# Nanobody mutations against an Omp19 domain protein

The target is an alkaline proteinase inhibitor/outer membrane lipoprotein Omp19 domain-containing protein from Sphingomonadaceae. Its site combines a helical stretch bearing tyrosines with neighbouring strands and loops rich in acidic residues.

Target sequence: MMRVRYVAGILLALAATPAAARPASEIERYYLGRYVVKTEDSARTVCRAEIAWADDVGGEFVATGCGAVPAIAESARWFFDEDKGEVRFEDPLHKSRFRLRETDAGFIAILPDESRYWFENAPKPASKPARRARRRS

Starting nanobody: QVKLQESGGGLVQPGESLTLSCAVSVRISSIVVLGWYRQAPGKQREMVASILTLRFSKYLDSVKGRFTVSRDNTKNTVKLQMNSLKPEDTAIYYCNAKGREGDGIVQYWGQGTQVTVSS

Modelled complex:
Amino acid sequence: MMRVRYVAGILLALAATPAAARPASEIERYYLGRYVVKTEDSARTVCRAEIAWADDVGGEFVATGCGAVPAIAESARWFFDEDKGEVRFEDPLHKSRFRLRETDAGFIAILPDESRYWFENAPKPASKPARRARRRS
Amino acid sequence: QVKLQESGGGLVQPGESLTLSCAVSVRISSIVVLGWYRQAPGKQREMVASILTLRFSKYLDSVKGRFTVSRDNTKNTVKLQMNSLKPEDTAIYYCNAKGREGDGIVQYWGQGTQVTVSS
Repeated sequence: MMRVRYVAGILLALAATPAAARPASEIERYYLGRYVVKTEDSARTVCRAEIAWADDVGGEFVATGCGAVPAIAESARWFFDEDKGEVRFEDPLHKSRFRLRETDAGFIAILPDESRYWFENAPKPASKPARRARRRS
Repeated sequence: QVKLQESGGGLVQPGESLTLSCAVSVRISSIVVLGWYRQAPGKQREMVASILTLRFSKYLDSVKGRFTVSRDNTKNTVKLQMNSLKPEDTAIYYCNAKGREGDGIVQYWGQGTQVTVSS
């Protein structure tokens, strides 16, 4: 009886290992999207990024062309910190790399060296619509 | 479409208190950022207070410690408690909501309520 409970307890711990998928929460969905990364002071385009969600793994981050900003380029994961009201980004080794805040002027990324970059929304490219017949002019 | 309606503005003496309310046409638990802005004559509109989560609010420095923003999910309102009012707080106060719609952030604004603190 006790050995069966102990073995069942071990099996339940192993069976509890699989993570259940979940959709993004409202606050997580708020940050999802594609972005143009810009310098704070001159609004010069540096690169592009995507803040994404996969129900089975959580926050995913993809940076494209961000080699000049290693903290952004090397990040792969994110989560929302409710206590600080900000998104935190990590590399694949779970090292914290930068944070993103909502402000009245937009989303601002803040790096450990205190450098700052705008994350400006970049809508998806439009699906190619069916061609409309040209007006006869 | 989110509709916002402010109430609770008025004329008060310095040091007095007011509570502004903003009625929201959708459940406020579904709105990520709720807040209050103000605009005095001849000045740009400025953020006064905003609330992202139950545990995170932010404030304009000049109102910090005097003003408190809160969500009232039961009454479906966002409130601004304004204590120790000063003449420089005189402005039209606007309720604001931000949310993600499609590929962008959309903002919604109320029509505003006048707060006047006599000099």

Numbering is sequential along each chain, not by an antibody scheme. All structures and binding outcomes here are predicted, not measured.

Initially, the binder's CDR1 lies against the target helix around Y30, and CDR2 meets the target from F80 to G85. CDR3 reaches target Y30, F107 and N121, while binder K58 and K98 pair with target E102. Each variant is compared with the parent sequence, the best design so far.

## L54E

Carrying L54E, the predicted complex appears more stable than the starting one. Neither side chain contacts the target steadily, but in the same CDR2 loop T53 now meets target I27, F56 meets target F80, and R55 hydrogen-bonds to the target's E82 backbone. The benefit may be indirect, through loop positioning. L54E is carried forward.

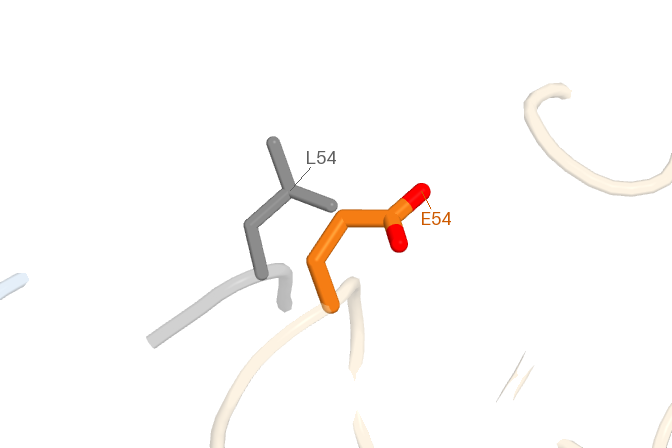
L54E, with the old side chain gray and the new orange; target residues, blue elsewhere, are too distant to draw. Throughout, dashed lines are the polar contacts of just the one model drawn; the discussion ignores those that don't recur across predictions.

## R55S

Bearing R55S, the binder is predicted to bind less strongly. Serine gives up arginine's hydrogen bond to the target's E82 backbone, and binder L52 and F56 also lose contacts. So short a side chain may leave CDR2 poorly supported, and the parent sequence stands.

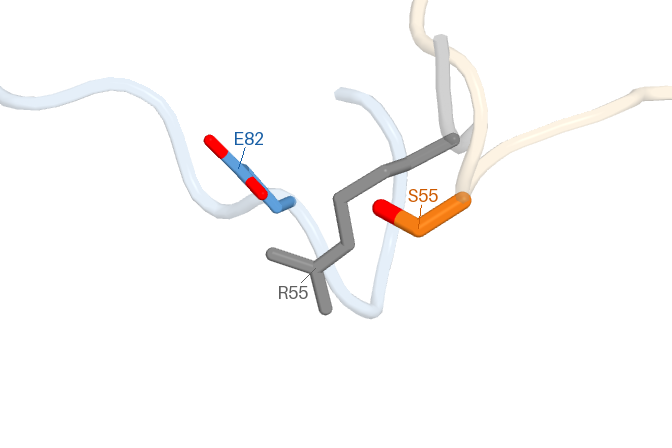
R55S near target E82, with the old binder overlaid on the new pose.

## V32P + G99R

Should the binder carry V32P + G99R, its predicted affinity rises. Proline keeps valine's contacts with target E26, I27 and Y30, while arginine, like glycine, only grazes target Y30. Binder R55 trades its backbone hydrogen bond for a salt bridge to target D83. Proline may stiffen CDR1, although the two effects cannot be separated. Both mutations are retained.

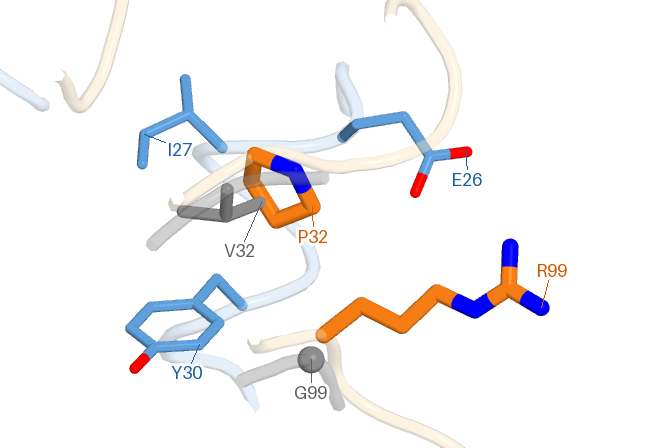
V32P + G99R with target E26, I27 and Y30.

## V33A + G104L

With V33A + G104L, modelled binding is looser than the parent sequence's. Alanine still meets target Y30 and leucine reaches target P123, but binder T53 loses target F80 and E82. The smaller alanine may support the interface less well, though either mutation could be responsible. Neither is kept.

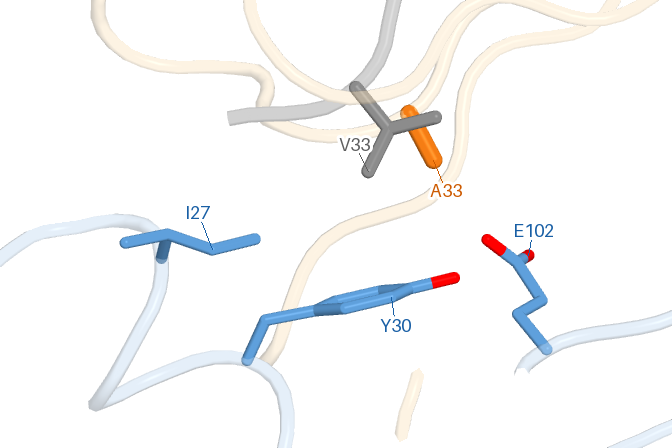
V33A with target I27, Y30 and E102.

## R55H

R55H, placed in the parent sequence, leaves predicted binding about where it was. Histidine only brushes target E82 and D83, with which arginine formed salt bridges. Those charge pairs apparently add little, perhaps because water competes for them. Arginine stays.

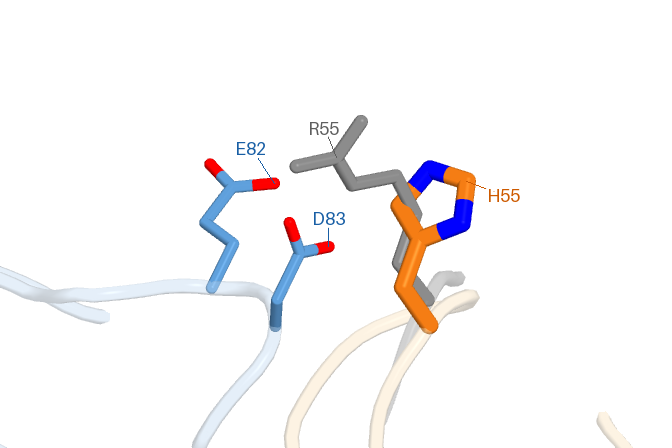
R55H beside target E82 and D83.

## S30T

Against the parent sequence, S30T roughly ties on predicted affinity. Both side chains lie at the margin of target E26, so threonine's extra methyl group seems to have little to bury. Serine stays.

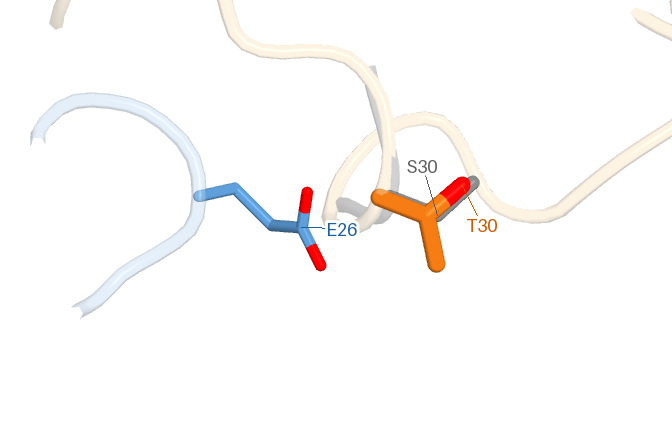
S30T beside target E26.

## T53G + R55H

With T53G + R55H, the modelled complex appears more stable. Glycine largely surrenders threonine's contacts with target I27, F80 and E82, while histidine rests against target E82 with a backbone hydrogen bond. Binder F56 gains target D83, and framework Y37 hydrogen-bonds to target D104.

Since R55H alone was neutral, the gain probably requires glycine, whose small size and flexibility may let CDR2 settle differently. Both mutations enter the parent sequence.

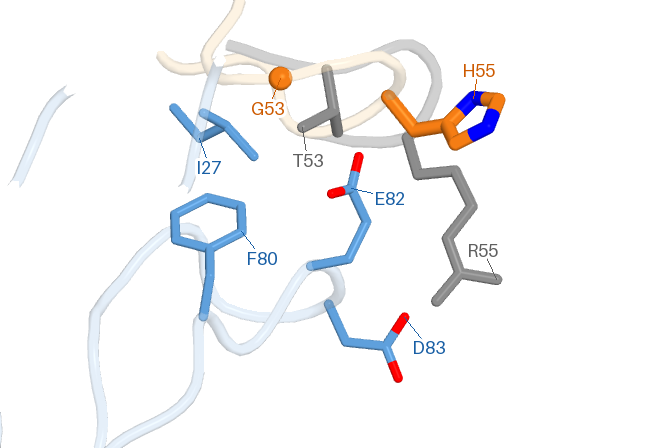
T53G + R55H with target I27, F80, E82 and D83.

## P32N

Bearing P32N, the binder is predicted to bind far less strongly. Asparagine retains target Y30 but loses E26 and I27, and binder Y37, H55 and F56 shed contacts too. A flexible, polar replacement plausibly disturbs the seating of the whole binder. Proline stays.

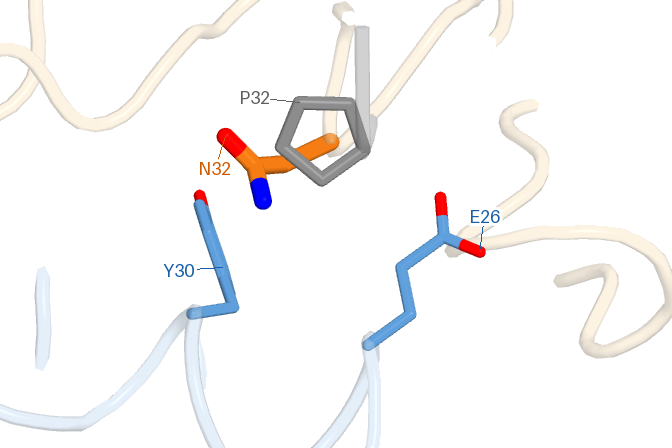
P32N near target E26 and Y30, with the old binder overlaid on the new pose.

## L52D + F56V

Should the binder carry L52D + F56V, its predicted affinity falls. Aspartate replaces a loosely contacting leucine and brings negative charge close to target E102. Valine keeps target G85 but exchanges D83 and K84 for F80 and E82, and binder Y37 loses target D104. Charge repulsion and loss of the aromatic ring may both contribute. The pair is dropped.

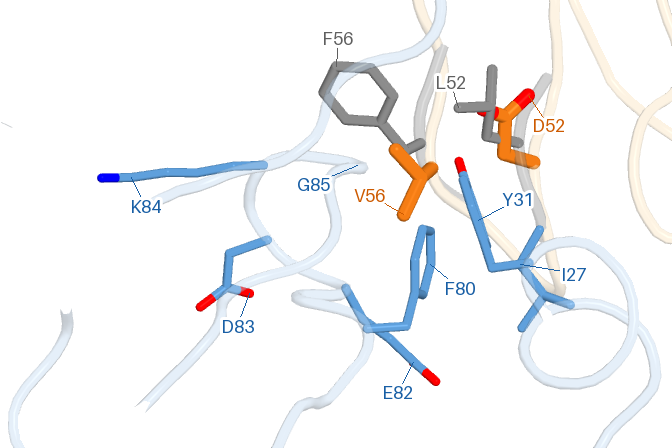
L52D + F56V with target I27, Y31, F80, E82, D83, K84 and G85.

## P32I + F56Y

With P32I + F56Y, modelled binding is far looser. Isoleucine touches the same helix residues as proline, and tyrosine keeps target K84 and G85, losing D83 but hydrogen-bonding to R101. Binder H55 and R100 each lose some packing, yet these modest changes hardly explain so large a drop. Neither mutation is kept.

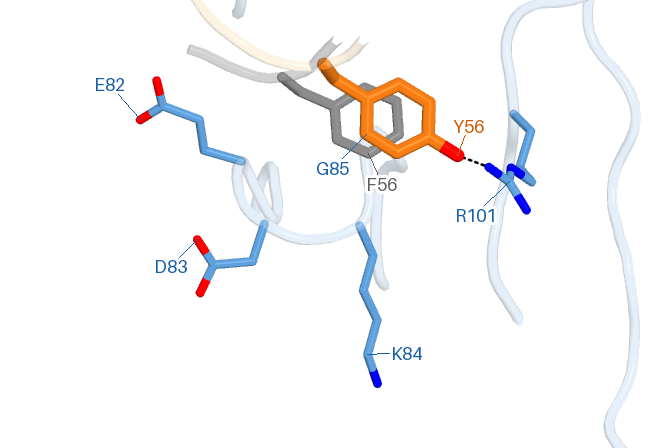
F56Y with target E82, D83, K84, G85 and R101.

## H55N

H55N leaves predicted binding essentially unchanged. Asparagine only skims target E82, without histidine's packing or backbone hydrogen bond, so those contacts seem dispensable here. Histidine remains in the parent sequence.

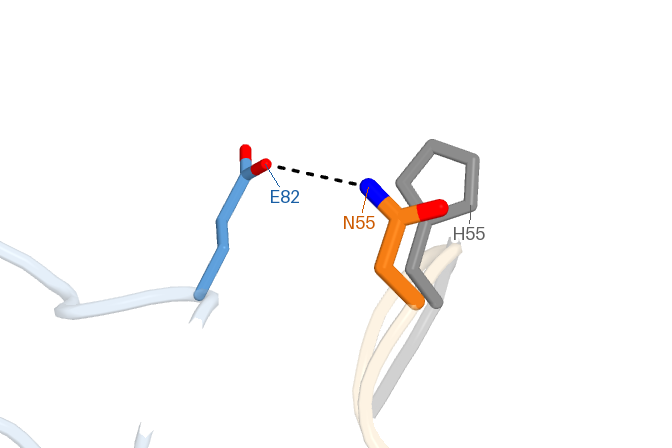
H55N beside target E82.

## R99K + G104L

Against the parent sequence, R99K + G104L roughly ties on predicted affinity and is not adopted. Lysine preserves the charge at the fringe of target Y30, and leucine again reaches target P123. Tolerance of leucine here suggests that V33A caused the earlier loss, although the background differs.

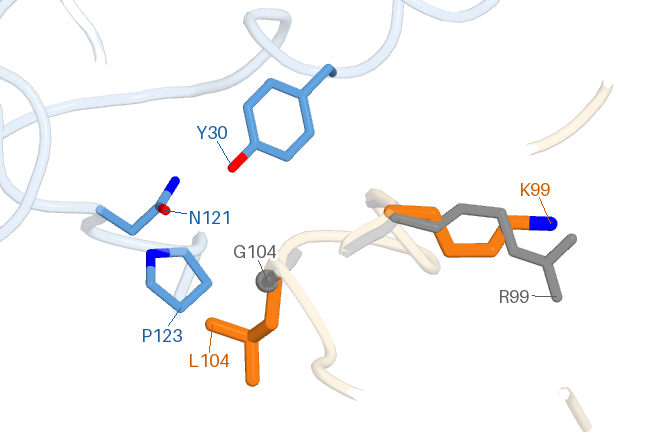
R99K + G104L with target Y30, N121 and P123.

## P32L + I105V

Carrying P32L + I105V, the predicted complex appears far less stable. Proline lay against the target helix and isoleucine against target Y30 and F107, but the variant has no reliable docked arrangement from which to read new contacts. Disturbing both sides of target Y30 may be too much, and the pair is discarded.

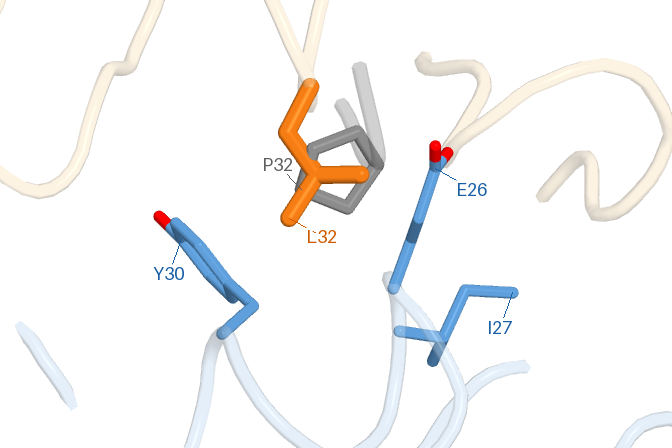
P32L with target E26, I27 and Y30.

## S30Y + R100D

Bearing S30Y + R100D, the binder is expected to bind less strongly. The new tyrosine stays peripheral to target E26. Arginine hydrogen-bonded to target Y35, N121 and the backbone of Y30 and L32, whereas the short aspartate, which cannot donate such bonds, merely grazes target R29 and Y30. Losing this network is the likelier cause. Neither mutation is retained.

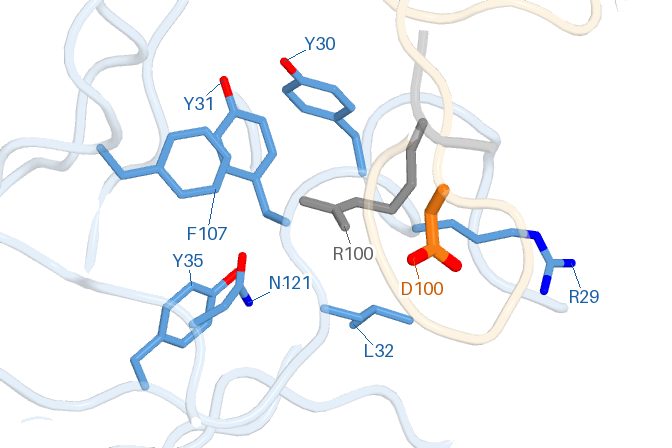
R100D with target R29, Y30, Y31, L32, Y35, F107 and N121.

## F56Y + D103G

Should the binder carry F56Y + D103G, its predicted affinity holds about steady. Tyrosine preserves phenylalanine's contacts with target D83, K84 and G85, while glycine relinquishes target K124 at no apparent cost. This points to P32I as the source of the earlier large drop. The parent sequence is unchanged.

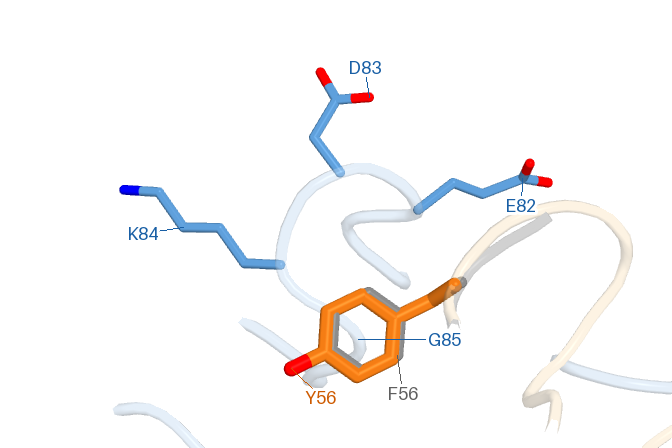
F56Y with target E82, D83, K84 and G85.

## P32A + I105Y

With P32A + I105Y, modelled binding is looser. Alanine keeps target I27 and Y30 but loses E26. Tyrosine hydrogen-bonds to target Y30 but loses F107, and binder R100 loses its packing against target Y30 and its bond to N121. The larger ring may crowd R100, though removing proline could equally matter. Neither mutation is kept.

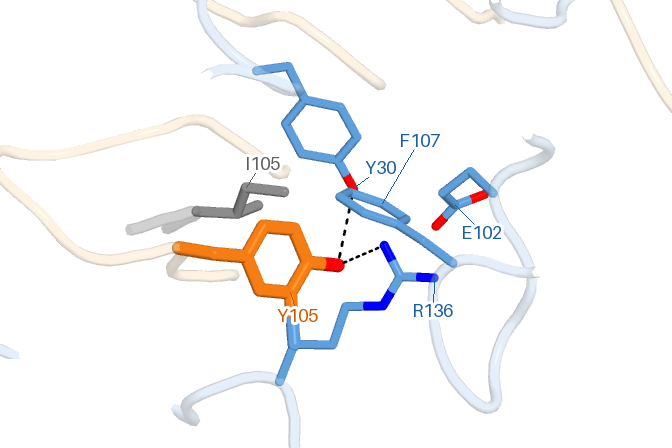
I105Y with target Y30, E102, F107 and R136.

## What the target asks of a binder

The best design combines V32P, T53G, L54E, R55H and G99R. It is predicted to bind far better than the start, with a confidently modelled interface.

Final nanobody: QVKLQESGGGLVQPGESLTLSCAVSVRISSIPVLGWYRQAPGKQREMVASILGEHFSKYLDSVKGRFTVSRDNTKNTVKLQMNSLKPEDTAIYYCNAKRREGDGIVQYWGQGTQVTVSS

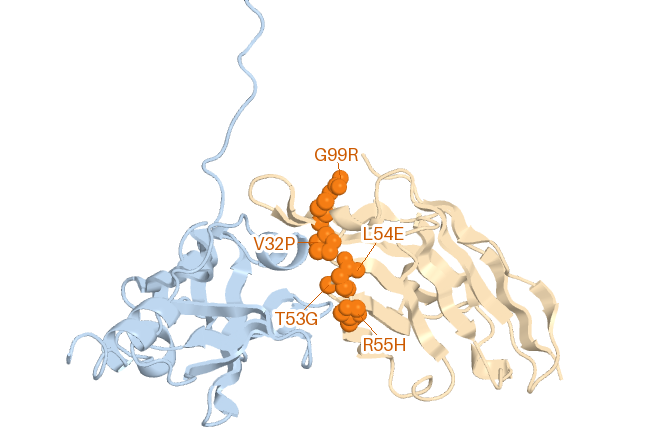
The final complex, with the target pale blue, the binder pale orange and mutated side chains as orange spheres.

The predictions favor a binder that surrounds target Y30, with proline at binder position 32, compact hydrophobic side chains such as V33 and I105, and arginine at 100 as a long hydrogen-bond donor. Every variant replacing that proline lost predicted affinity, although only P32N changed it alone.

In CDR2, they favor glycine at 53, glutamate over leucine at 54, and an aromatic ring at 56 against target D83 to G85. Binder K58 and K98 complement target E102, and Y37 engages target D104, though these three were never mutated. Binder positions 55, 99, 103 and 104 appear more permissive, as does 30 for a conservative change.

The predictions argue against serine at binder position 55 and, less certainly because the mutations were paired, against alanine at 33, aspartate at 100 and an acidic residue at 52 near target E102.